Client: My target is the plasmid maintenance system killer protein from Hyphomicrobiales: MIKTFKHQGLYELFYEGATAKIDKKMHARIIVRLDRLEQVASISELNLPGYDFHSLKGFKPTRYTIHVNGPWCITFEIEDGDVYNVDFEQYH

My starting nanobody is: EVQLVESGGGLVQTGGSLRLSCTASGSISDFQFMGWYRQVPGTQYELVAGILNSGRTLYEDSVKGRFTISRDNAKNTLYLQMNSLKPEDTGMYYCAGLREDALPASWGQGTQVTVSS

A model of the two together, with the target as the first chain:
Amino acid sequence: MIKTFKHQGLYELFYEGATAKIDKKMHARIIVRLDRLEQVASISELNLPGYDFHSLKGFKPTRYTIHVNGPWCITFEIEDGDVYNVDFEQYH
Amino acid sequence: EVQLVESGGGLVQTGGSLRLSCTASGSISDFQFMGWYRQVPGTQYELVAGILNSGRTLYEDSVKGRFTISRDNAKNTLYLQMNSLKPEDTGMYYCAGLREDALPASWGQGTQVTVSS
């Protein structure tokens, strides 16, 4: 389950289905990806086409990333099937 | 490619009801997200209601308690029950579906809803 968000726009998309803080063209893809994160039981379930799922170097605890659109990614931490500190970042 | 066709729009007076249908030419079980969007002239598209493959639903604040989204995978159809309609609900309503790995989303051609005062 998703427990915490760092990005208010992702919080609004997840609970309300809309936000002014993120370009509307990305909303549907973000909603789908957040729903996957809500349902995840193991990180291997995120190895999906188009997600480019991987860990980010240098983070403690380990942070992961999944691709959304262009440079934009959803980043997060996982502990015991729960998802924390969900953020929306440009990744280069 | 799956085609989406909306129907059920029309002219209705304030307080009335309409039921929109979105019929797909193939299986909708592959859509991880389906939604109804509306556009009022001079505005951007906005999500009215969405349903995820998990069964989780999302509603715009202005329609909560009045609109109900549902899907019937056996009939390859998405529905929007619209009750207590208001003039501000007037607009072109579009059905859209997003497969997780497909871009862009599949869209219908729209159905007009007009709510008179």

Where do they meet?

Consultant: On a mostly helical surface, where target A28, I31 and V32 form a nonpolar patch flanked by charged R29, D35 and R36. Numbering is sequential along each chain, rather than by an antibody scheme. Every structure and binding outcome here is computed, not measured.

Client: Taking this nanobody as the parent sequence, how would binding shift with R56W and E100D?

Consultant: It would likely weaken. In CDR2, R56 hydrogen-bonds to the backbone of target F14, while CDR3's E100 forms a salt bridge with target R36. The variant cannot be placed reliably, and either mutation could be responsible.

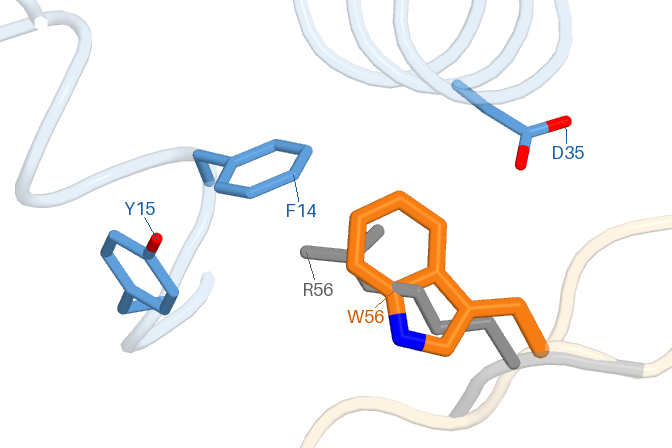
R56W beside target F14, Y15 and D35, with the old side chain gray, the new one orange and target residues blue. The close-ups each come from a single predicted structure, whose polar contacts are dashed; the description keeps to bonds found in a majority of the models.

Client: Which direction does binding move with R56I?

Consultant: Sharply downward, in the prediction, with no dependable bound arrangement. Isoleucine's side chain cannot donate arginine's hydrogen bond to target F14, which may explain the drop.

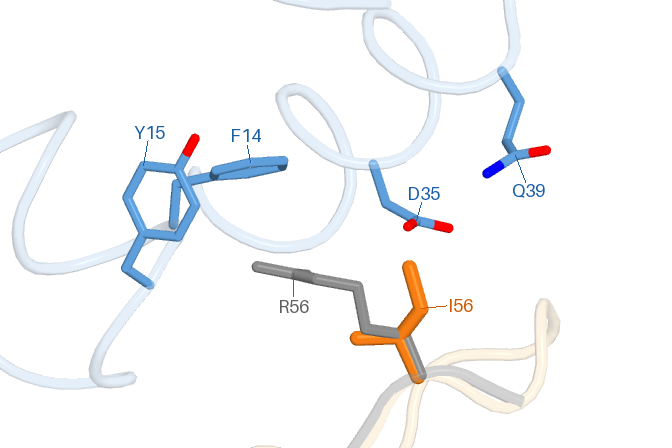
R56I overlaid on the parent's pose, near target F14, Y15, D35 and Q39.

Client: Could N53S, L98V and L103D cost the binder some grip?

Consultant: Yes, the predicted grip loosens. Binder N53 has no steady contact, but both CDR3 leucines rest against target R29, and L98 also meets A28. Shortening one and charging the other may spoil that packing, though the variant's placement is uncertain.

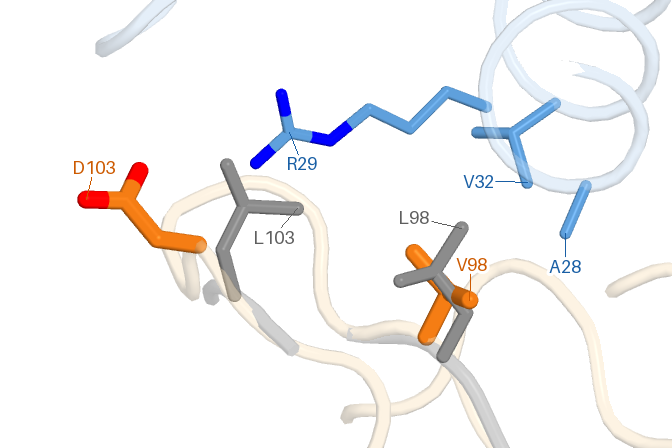
L98V and L103D with target A28, R29 and V32.

Client: What is your verdict on F33Q, R56H and L58G: help, hindrance or neither?

Consultant: A large predicted hindrance. Binder F33 covers the nonpolar patch, L58 lies against target G17 and I31, and R56 bonds to target F14. With all three replaced, no convincing complex emerges, and their effects cannot be separated.

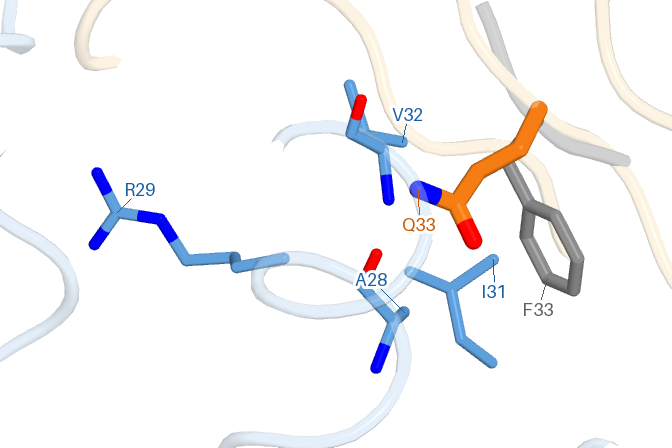
F33Q overlaid on the parent's pose, near target A28, R29, I31 and V32.

Client: Does P104G improve or worsen binding?

Consultant: It improves predicted binding, so this variant becomes the parent sequence. Neither residue at this CDR3 position touches the target steadily, and binder L103 stops packing against target R29, so contacts don't explain the gain. Glycine may let the loop settle differently.

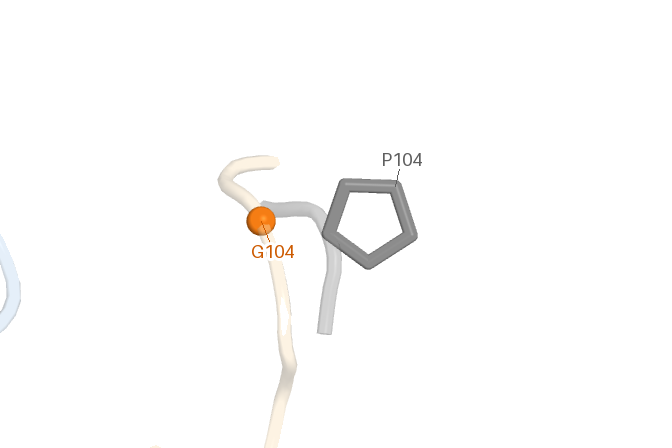
P104G, with no target residue close enough to draw.

Client: How would binding shift with S54N and E100V?

Consultant: It would probably weaken greatly. Binder S54 hydrogen-bonds to target D35, and E100 pairs with target R36 and Y51. Valine cannot make those polar bonds, and asparagine may fit serine's space poorly, but there is no trustworthy pose to check.

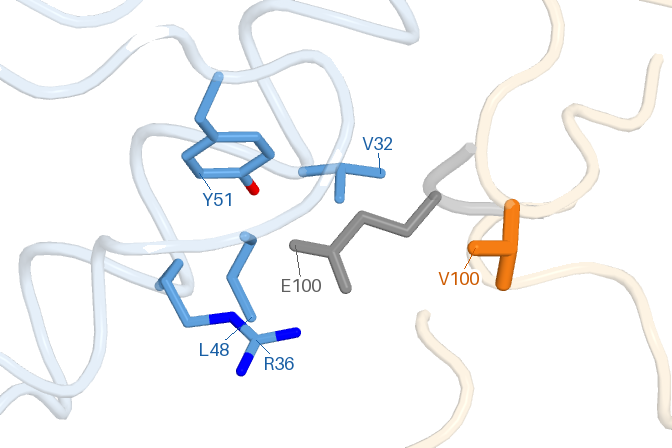
E100V with target V32, R36, L48 and Y51.

Client: Which way does binding move with F33T?

Consultant: Steeply downward, by prediction. In the parent, CDR1's F33 leans on target I31; the variant finds no reliable position. Threonine is probably too small or polar for this patch.

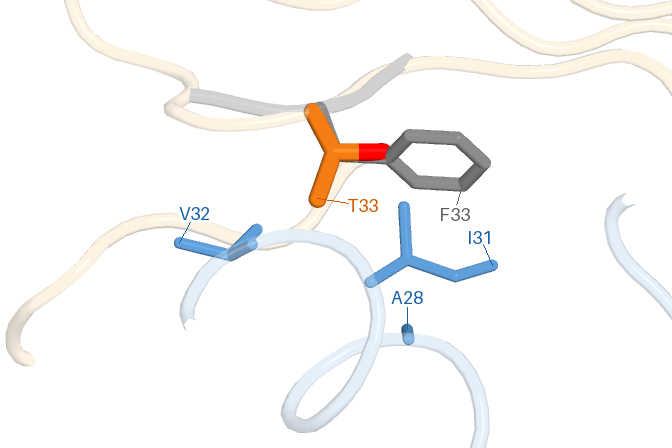
F33T overlaid on the parent's pose, near target A28, I31 and V32.

Client: Could Q32N and A105L cost some grip?

Consultant: No, the predicted grip tightens greatly, and both join the parent sequence. Binder N32 keeps glutamine's contact with target V32, while L105 reaches target A28, where alanine had no steady contact. Binder L52 also picks up target V32, although E100 loses its hold on V32 and R36. Added nonpolar coverage may drive the gain, but neither mutation appears alone.

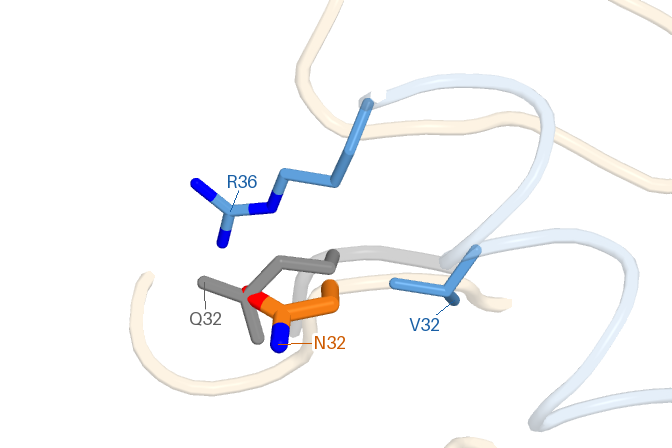
Q32N with target V32 and R36.

Client: Are F33L, N53S and L103E a help, a hindrance or neither?

Consultant: A predicted help, so all three enter the parent sequence. Binder L33 meets target A28 as well as I31, which phenylalanine already touched. S53 now grazes target D35 and Q39, and E103, like the preceding leucine, only brushes target R29. Binder E100 regains its links to target V32, R36 and Y51. No single mutation can claim the credit.

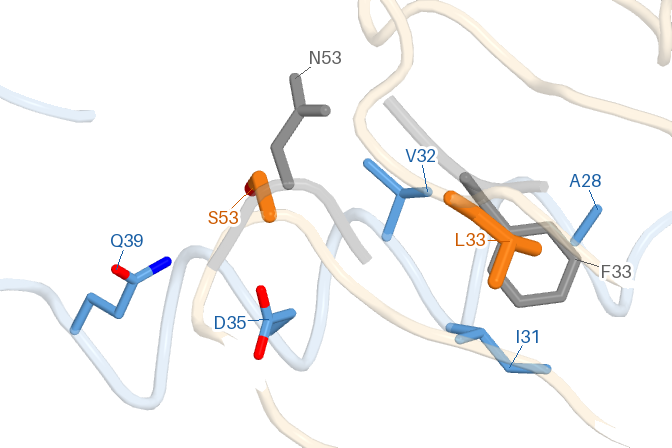
F33L and N53S with target A28, I31, V32, D35 and Q39.

Client: Do N32M and L58N improve or worsen binding?

Consultant: They worsen predicted binding severely. M32 still touches target V32, but N58 keeps only target G17 and loses I31, suggesting that a polar amide substitutes poorly for leucine. Binder S54 and E100 also lose packing, and either mutation could contribute.

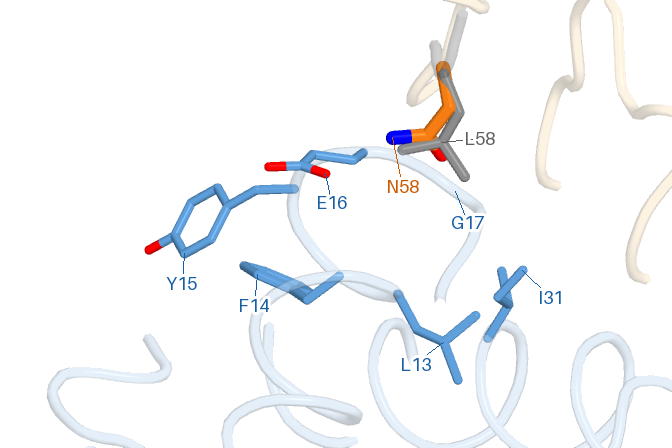
L58N with target F14, E16, G17 and I31.

Client: How would binding shift with L33F and L58M?

Consultant: It would likely weaken. M58 preserves leucine's contacts, whereas F33 gives up target A28, and binder E100 loses target V32 and its hydrogen bond to Y51. That fits a preference for leucine at 33, without clearing methionine.

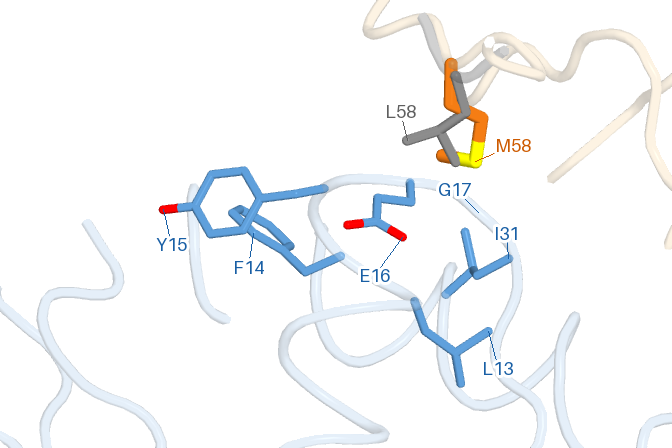
L58M with target F14, E16, G17 and I31.

Client: Which direction does binding take with L33F, L98V and L105F?

Consultant: Far downward, as modelled. F33 loses target A28 and V98 loses target R29, while F105 still touches A28. Binder L58 also comes away from target G17 and I31, so the combined shape changes may disturb the wider fit.

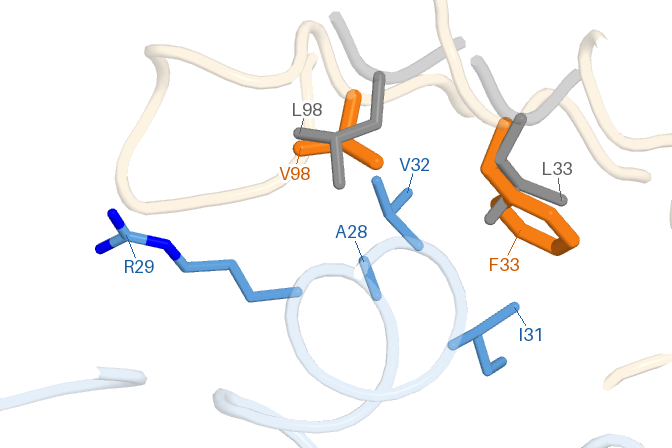
L98V and L33F with target A28, R29, I31 and V32.

Client: Could L33Y cost the binder some grip?

Consultant: Yes, the expected grip loosens. Tyrosine keeps target A28 and I31 and adds V32, but binder E100 loses V32, its salt bridge to R36 and its hydrogen bond to Y51. The larger ring seems to gain contact at another residue's expense.

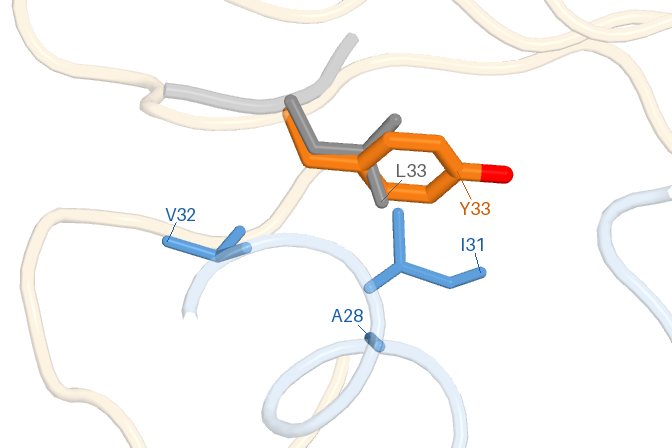
L33Y with target A28, I31 and V32.

Client: What is your verdict on A102W?

Consultant: Neither help nor hindrance in the prediction, so the parent sequence stays. Both residues hydrogen-bond to target R29 through their backbone, which probably makes the side chain less important.

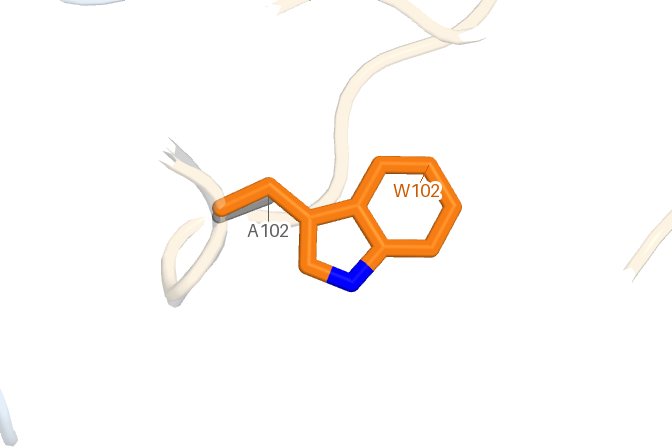
A102W, with no target residue close enough to draw.

Client: Does L105R improve or worsen binding?

Consultant: It is predicted to worsen it greatly. Leucine sits against target A28, which arginine hardly touches. A charged side chain is presumably a poor partner for alanine's methyl group.

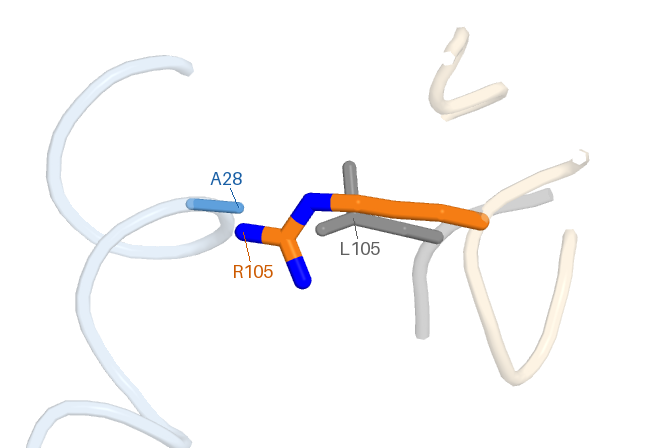
L105R with target A28.

Client: How would binding shift with L98V alone?

Consultant: It would likely weaken a great deal. Leucine spans target A28, R29 and V32, while valine merely skims A28 and V32. Both are nonpolar, so reach and shape appear to matter.

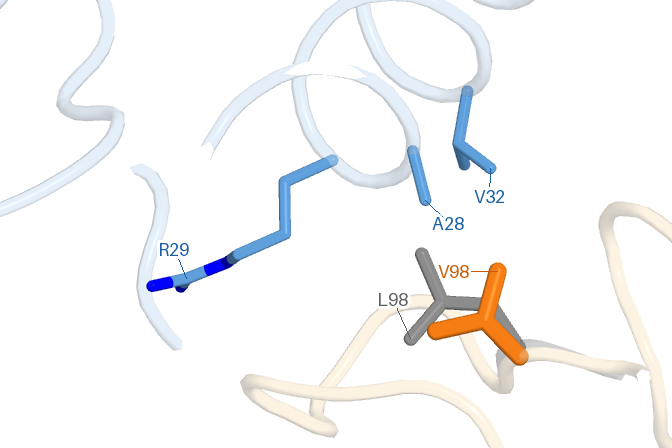
L98V with target A28, R29 and V32.

Client: Which direction does binding move with L52D, S54Y and L58M?

Consultant: Strongly downward, by prediction. Binder L52 lies against target I31, V32 and D35, S54 bonds to D35, and L58 touches target G17 and I31. Aspartate could repel D35 and tyrosine could crowd it, but without a credible pose this remains conjecture.

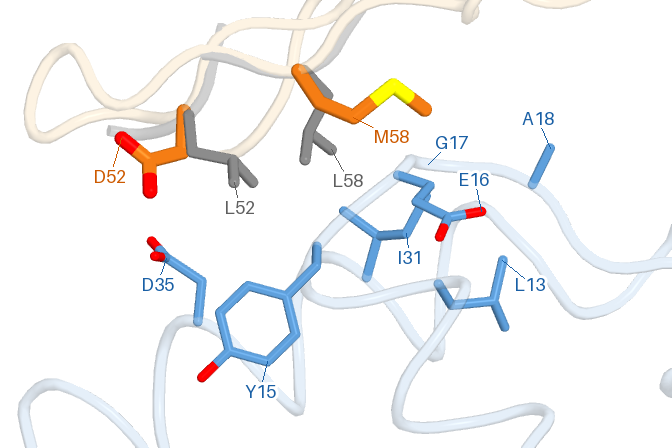
L58M and L52D overlaid on the parent's pose, near target E16, G17, I31 and D35.

Client: Which design comes out best overall?

Consultant: The one carrying Q32N, F33L, N53S, L103E, P104G and A105L. Its interface is confidently modelled, and it is predicted to bind far better than the start.

Its sequence is: EVQLVESGGGLVQTGGSLRLSCTASGSISDFNLMGWYRQVPGTQYELVAGILSSGRTLYEDSVKGRFTISRDNAKNTLYLQMNSLKPEDTGMYYCAGLREDAEGLSWGQGTQVTVSS

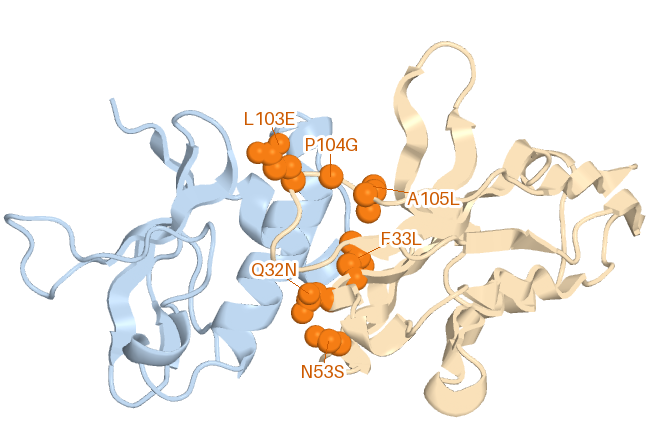
The final complex, with the target pale blue, the binder pale orange and side chains differing from the start as orange spheres.

Client: What does this target want from a binder?

Consultant: The predictions favor nonpolar side chains fitted closely over target A28, I31 and V32, here leucines at binder positions 33, 52, 58, 98 and 105. Single mutations support this at 33, 98 and 105; the evidence at 52 and 58 comes only from combinations.

Around that patch, they favor matched polar partners: binder R56 for target F14's backbone and D35, small S54 for target D35, and E100 for target R36 and Y51, although one improved variant lacks the R36 salt bridge. Within CDR3, glycine is preferred to proline at 104, and 102 tolerates tryptophan.

They argue against threonine or tyrosine at binder position 33, isoleucine at 56, valine at 98 and arginine at 105. More tentatively, avoid polar replacements for the leucines at 52 and 58, and extra bulk at 54.